Side-chain changes in a minibinder against a bacterial monooxygenase

The site on this bacterial monooxygenase poses a problem of mixed chemistry. Several arginines and acidic residues lie alongside small nonpolar patches and a loop rich in proline and glycine. A binder has to cover the nonpolar surface while accommodating charges of both signs, which are costly to separate from water.

Target sequence: MTRRVRVLVWHADLGAPEELLETYHQVSRKMAGTAGLLGNELLRSTTEPGTYVLISEWESLAAFRAWDVSDGHLVTVPLRRFRDPRRPGRPFDICEVDAAY

Starting binder, a helical miniprotein of 82 residues: GALVEEAKALGRKPRLTRRERRRLKRLLRELRREAARAVAAGQMTAEDEQDLEDLYRIYDWWFPDDEGFREFRRFLREYYAQ

This is the structural model for those sequences.
Amino acid sequence: MTRRVRVLVWHADLGAPEELLETYHQVSRKMAGTAGLLGNELLRSTTEPGTYVLISEWESLAAFRAWDVSDGHLVTVPLRRFRDPRRPGRPFDICEVDAAY
Amino acid sequence: GALVEEAKALGRKPRLTRRERRRLKRLLRELRREAARAVAAGQMTAEDEQDLEDLYRIYDWWFPDDEGFREFRRFLREYYAQ
Repeated sequence: MTRRVRVLVWHADLGAPEELLETYHQVSRKMAGTAGLLGNELLRSTTEPGTYVLISEWESLAAFRAWDVSDGHLVTVPLRRFRDPRRPGRPFDICEVDAAY
Repeated sequence: GALVEEAKALGRKPRLTRRERRRLKRLLRELRREAARAVAAGQMTAEDEQDLEDLYRIYDWWFPDDEGFREFRRFLREYYAQ
């Protein structure tokens, strides 16, 4: 059984939320059409001011891994400066969808 | 092993001293070379694969522009293509 995957990456706006949002749009437009990518969203935390979570959804773990090690992964470089500095070493989580309604 | 666990411990720290950064980079480069030897010998386990994935994330976080990371990414692409 192939399970969908959700990848969560924590970001901080670093005092420039409009720049983060514009960068997110630019990267997401370049990501359009990526094999196995079902979509993505940028979430703004309501409990941690300045914190954002970028969530992407993939058809499978294999699809995410193939992209992650490919040159296509490089389109996300402009977002790297916004990766949340308060979460070093684990700014992300890679989850299989274990159940859904 | 011990080298993998040391790299993971360093990679989880919120900050690294200059010496710790140098040590972590050396560990990541050595561990990729060890993995390449294990692949060539047909000795990769599921635990070894998980370790490579964990090390890839640590390398990406701390040294994304390092030449060694580009080599690590190429290695994994070839490995997953098998």

All structures here are predictions, and every statement about binding is inferred from them, with no experimental measurement.

In the starting model, the binder engages the target through its third and fourth helices. Helix 3 runs from helical target residues R65 and D68 to the loop spanning R83 to P91, and helix 4 gathers around target V69. Each step makes one change in the current lead, initially the starting binder, and is compared with it. Changes are always named by binder position.

The first step, W61Y in helix 3, is predicted to be neutral. The tryptophan lies against target R83, P88, G89 and P91, whereas the smaller tyrosine keeps only P91. Binder D60 also loses its salt bridge to target R83 and sits near the like-charged target D68. These losses do not account for the unchanged ranking. The lead keeps W61.

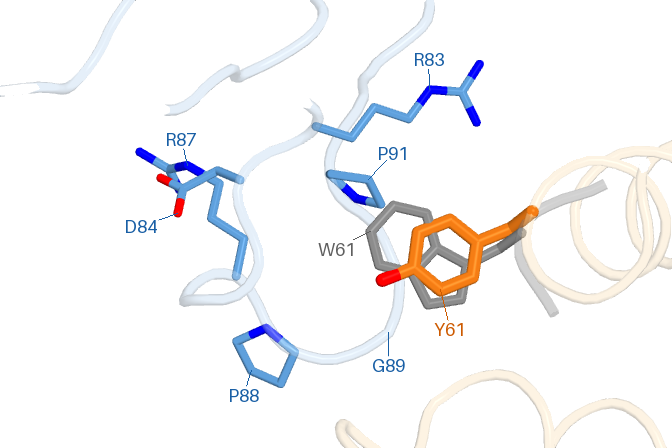
W61Y near target R83, P88, G89 and P91, with the old side chain in gray, the new one in orange and target residues in blue. Each close-up shows one of several predicted models, with close polar atoms joined by dashes; the text counts only contacts that most of the models share.

R57Y, also in helix 3, ranks higher. The arginine forms a salt bridge with target D68 and rests on target F92. Tyrosine hydrogen-bonds to D68 instead and packs against D68, F92 and I94. It probably suits this spot because its hydroxyl satisfies the carboxylate while its ring covers more of the nonpolar strand surface. Y57 enters the current lead.

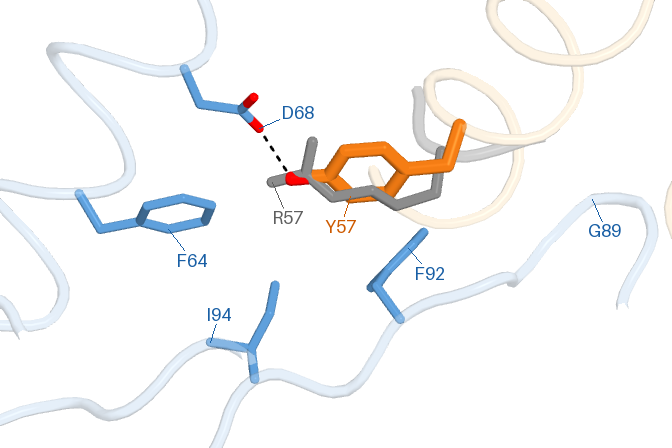
R57Y beside target D68, F92 and I94.

With T17S, predicted binding is unchanged. Neither threonine nor serine at this binder loop position makes a lasting contact with the target, so losing a methyl group plausibly matters little. A contact appears between binder P64 and target R80, without evident benefit. T17 stays.

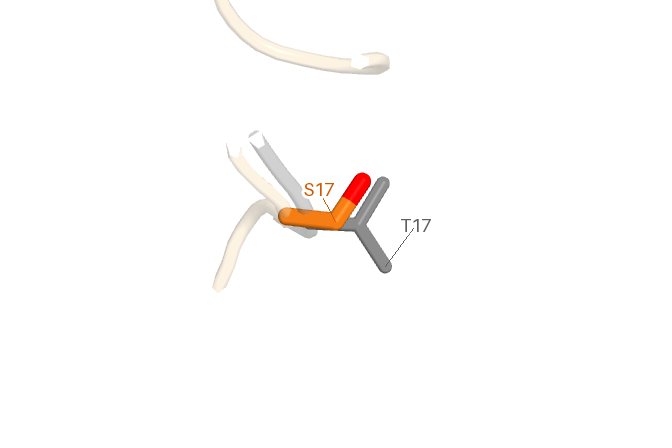
T17S, with no target residue near enough to be drawn.

W61Y, now made in the lead containing Y57, is computed to be unfavorable. Here the tryptophan covers target R83, P85, P88, G89 and P91, and tyrosine gives up R83 and P85. The indole appears to span this loop better, although the earlier neutral result shows that the predicted cost of a smaller ring depends on the rest of the design. The change is not kept.

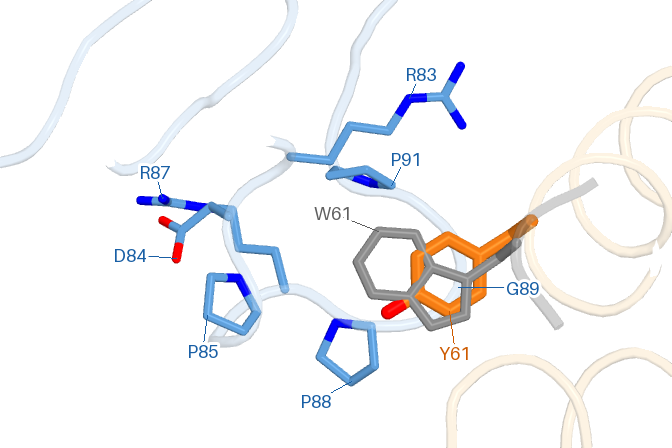
W61Y in the Y57 background, near target R83, P85, P88, G89 and P91.

W61T is predicted to be strongly deleterious. The variant cannot be placed reliably on the target, so no new contacts can be assigned. A short, branched threonine presumably cannot replace a flat ring against the prolines and glycine of the target loop, something tyrosine does in part. W61 remains.

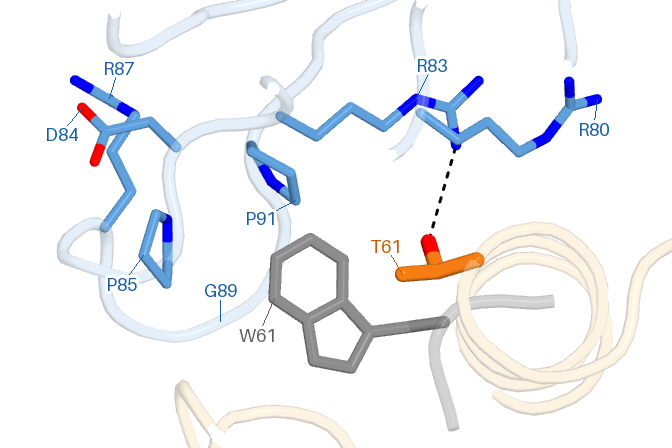
W61T beside target R83, P85, G89 and P91.

Y56E, in helix 3, ranks far lower. The lead's tyrosine hydrogen-bonds to the backbone of target D68 and packs against target V69, while the glutamate variant has no dependable binding mode. Losing the ring's cover of V69 is a likely cause, and a carboxylate close to D68 may add repulsion. The tyrosine is retained.

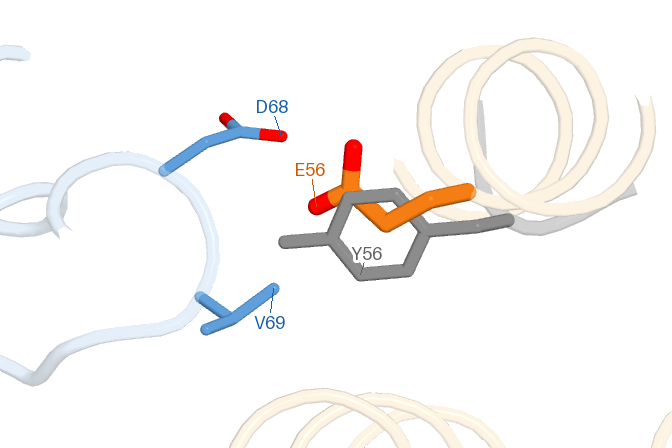
Y56E next to target D68 and V69.

Predicted binding is also sharply reduced by R73F, in helix 4. This binder arginine lies along target V69 and pairs with target D71, though it is also near the positive target R80. With phenylalanine, the arrangement of the complex becomes uncertain. The position may need a flexible chain with a polar tip, which a rigid hydrocarbon ring cannot supply. The lead keeps R73.

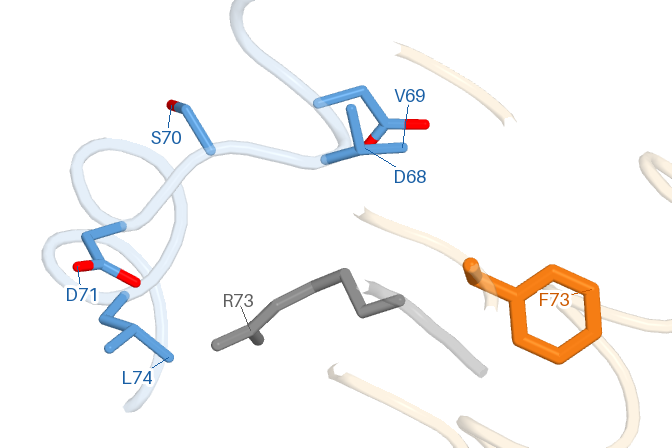
R73F, overlaid on the earlier design's pose, near target V69, S70 and D71.

E53Q, in helix 3, is predicted to be beneficial. The salt bridge from glutamate to target R65 becomes a hydrogen bond from glutamine, and binder P64 gains contact with target R80. A neutral amide may keep a polar interaction at a lower cost in shed water, but the contacts alone do not establish why it is preferred. Q53 is carried forward.

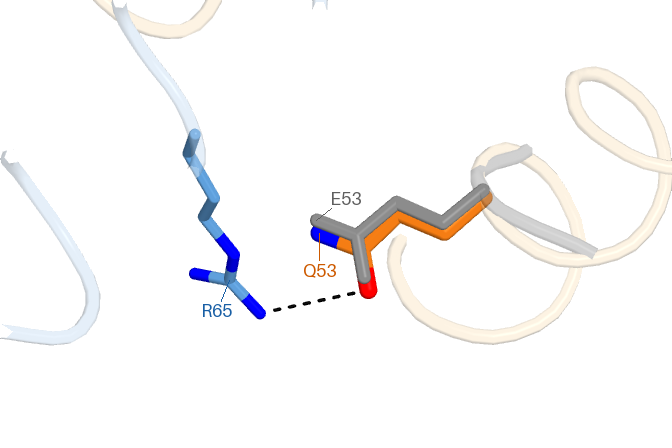
E53Q beside target R65.

R12Y, in helix 1, improves predicted binding. The binder arginine sits close to target R90, placing two positive charges together. Tyrosine removes that pairing and settles on target G89, whose lack of a side chain lets a ring approach the backbone. Both effects may contribute, and Y12 joins the current lead.

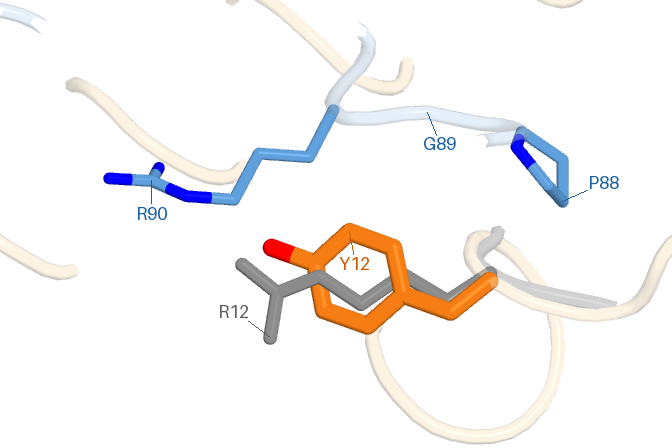
R12Y near target P88, G89 and R90.

Y57W is computed to be unfavorable. Tryptophan keeps the hydrogen bond to target D68 and the contact with F92, and reaches target V9, but it no longer packs against D68 or I94. Binder Y12 gains target R90, P91 and F92, while binder W61 loses P88, G89 and P91. The larger ring seems to disturb the seating of its neighbors on the loop, and Y57 stays.

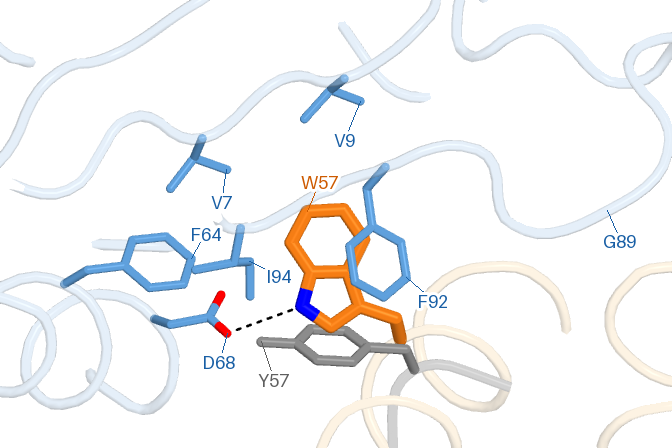
Y57W among target V9, D68, F92 and I94.

D60E, in helix 3, ranks higher. The aspartate forms salt bridges with target R80 and R83, whereas the longer glutamate only grazes target H73 and R83. Binder Y56 also loses its hydrogen bond to the backbone of target D68. The contacts do not explain the gain, although glutamate is generally better suited to a helix than aspartate. E60 is adopted.

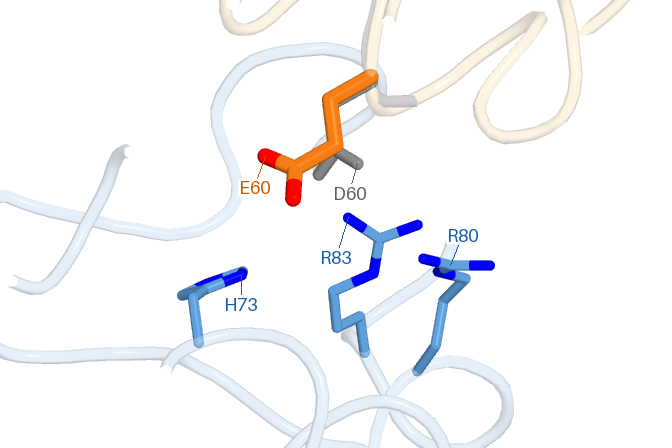
D60E near target H73, R80 and R83.

P64N, in the binder loop after helix 3, is predicted to be deleterious. Proline packs against target R80, which asparagine scarcely reaches, and the binder shifts on the target. Binder Y57 loses target D68 and binder W61 loses target P88, while binder Y12 gains target R90 and P91 and binder K8 approaches the like-charged R90. Proline's rigidity may help hold the arrangement, and it is kept.

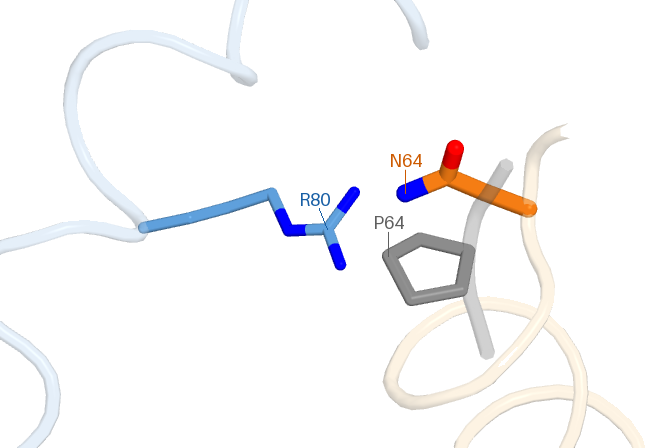
P64N beside target R80.

Y12E ranks far lower. The ring's contact with target G89 disappears, and glutamate only brushes target P88, forming no salt bridge with the nearby R90. Since glutamate also lacks the original positive charge, relief of repulsion is probably not the whole advantage of tyrosine, and its flat surface appears to matter. Y12 remains.

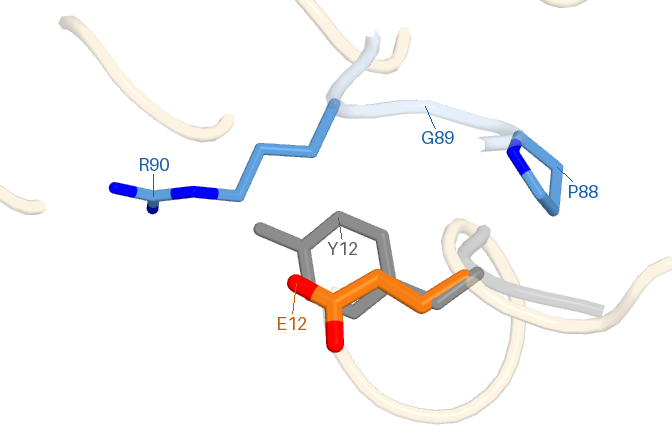
Y12E near target P88, G89 and R90.

D54E, in helix 3, reduces predicted binding. Aspartate forms a salt bridge with target R90, but glutamate holds no stable contact with the target. Because the charge is the same, the extra methylene presumably misplaces the carboxylate or leaves it too mobile. The substitution favored at position 60 thus does not transfer here, and D54 is retained.

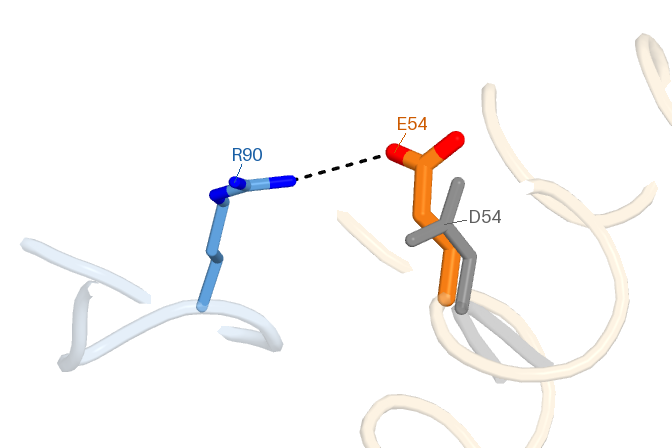
D54E beside target R90.

E49Q, also in helix 3, is computed to be unfavorable. The glutamate pairs with target R65, and glutamine loses this contact without finding another. New interactions of binder Y12 with target R90 and binder E60 with target R83 do not compensate. With position 53 already neutral, R65 may depend on E49 as its acidic partner, so the lead keeps it.

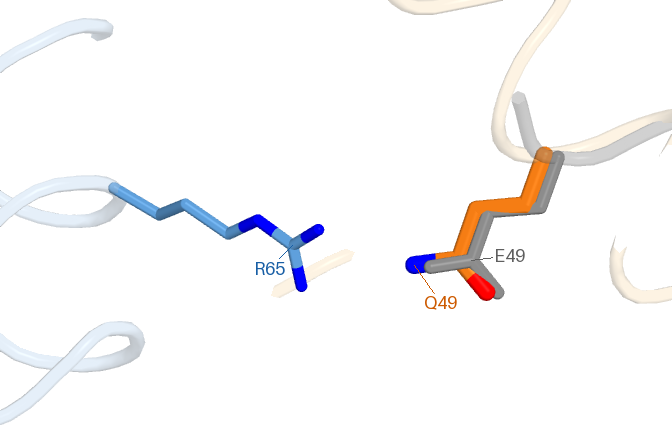
E49Q near target R65.

R77F, in helix 4, is predicted to be strongly deleterious. Arginine packs against target V69, hydrogen-bonds to its backbone and forms a salt bridge with target D71. Phenylalanine preserves only the packing. At target R65, the salt bridge from binder E49 is lost and binder Q53 gains a packing contact. Nonpolar contact alone appears unable to replace the guanidinium group, and R77 stays.

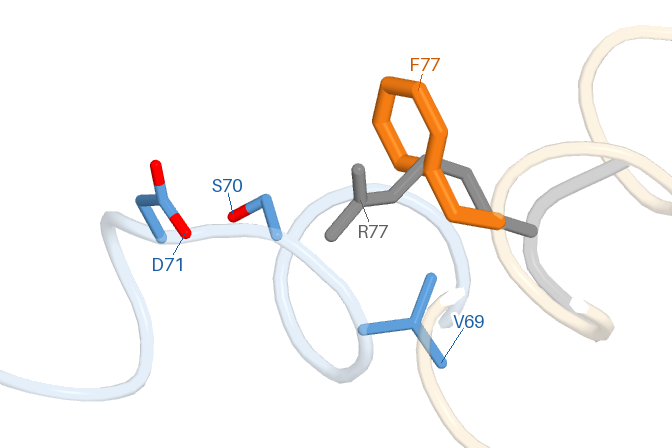
R77F beside target V69, S70 and D71.

With Y56Q, predicted binding is greatly reduced. Glutamine trades the ring's contact with target V69 for hydrogen bonds to the side chain and backbone of target D68. Meanwhile binder Y57 loses D68 and binder W61 loses target P85, as binder Y12 gains target R90 and P91 and binder K8 nears R90. The amide may compete with Y57 for D68, in addition to uncovering the valine. The change is not adopted.

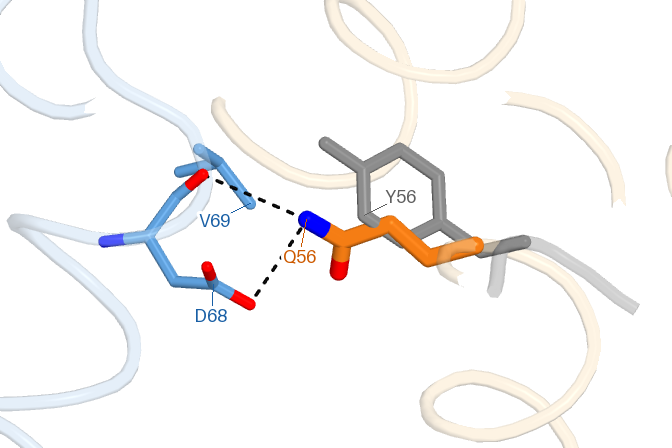
Y56Q next to target D68 and V69.

Y56N likewise ranks far lower. Asparagine hydrogen-bonds to target D68 and leaves V69. Binder Y57 again loses D68, binder W61 loses target P88, and binder Y12 gains target R90, P91 and F92. Since the two neutral amides and glutamate all fare poorly, the missing ring is a more likely common cause than charge. The lead keeps Y56.

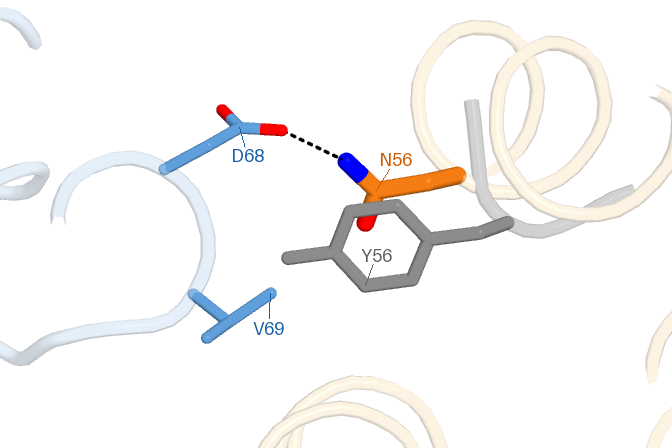
Y56N next to target D68 and V69.

The best design overall carries R12Y/E53Q/R57Y/D60E. It ranks far higher than the starting binder, and its interface is predicted with confidence.

Final binder sequence: GALVEEAKALGYKPRLTRRERRRLKRLLRELRREAARAVAAGQMTAEDEQDLQDLYYIYEWWFPDDEGFREFRRFLREYYAQ

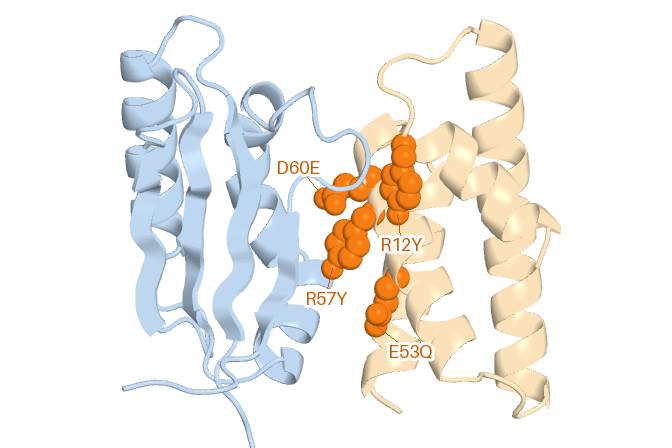
The final complex, with the target in pale blue, the binder in pale orange and the side chains changed by R12Y/E53Q/R57Y/D60E as orange spheres.

For this target, the predictions favor aromatic side chains on the nonpolar patches. Binder Y56 covers target V69, Y57 joins target D68 to the F92 and I94 surface, and W61 and Y12 lie on the target's proline and glycine loop. Binder L76 and Y80 also pack against V69, although neither is varied here. Around these contacts, the predictions favor binder E49 opposite target R65, the short D54 opposite target R90, arginines at 73 and 77 near target V69 and D71, and proline at 64 against target R80. Glutamine at 53 and glutamate at 60 are preferred although neither holds a firm contact in the final model, so a salt bridge is not in itself a sign of better predicted binding.

The predictions disfavor replacing the rings at binder positions 12, 56 and 61 with smaller polar or acidic side chains, enlarging Y57 to tryptophan, and putting phenylalanine at 73 or 77. They also argue against neutralizing E49, lengthening D54, loosening the loop at P64, or leaving an arginine at position 12 beside target R90.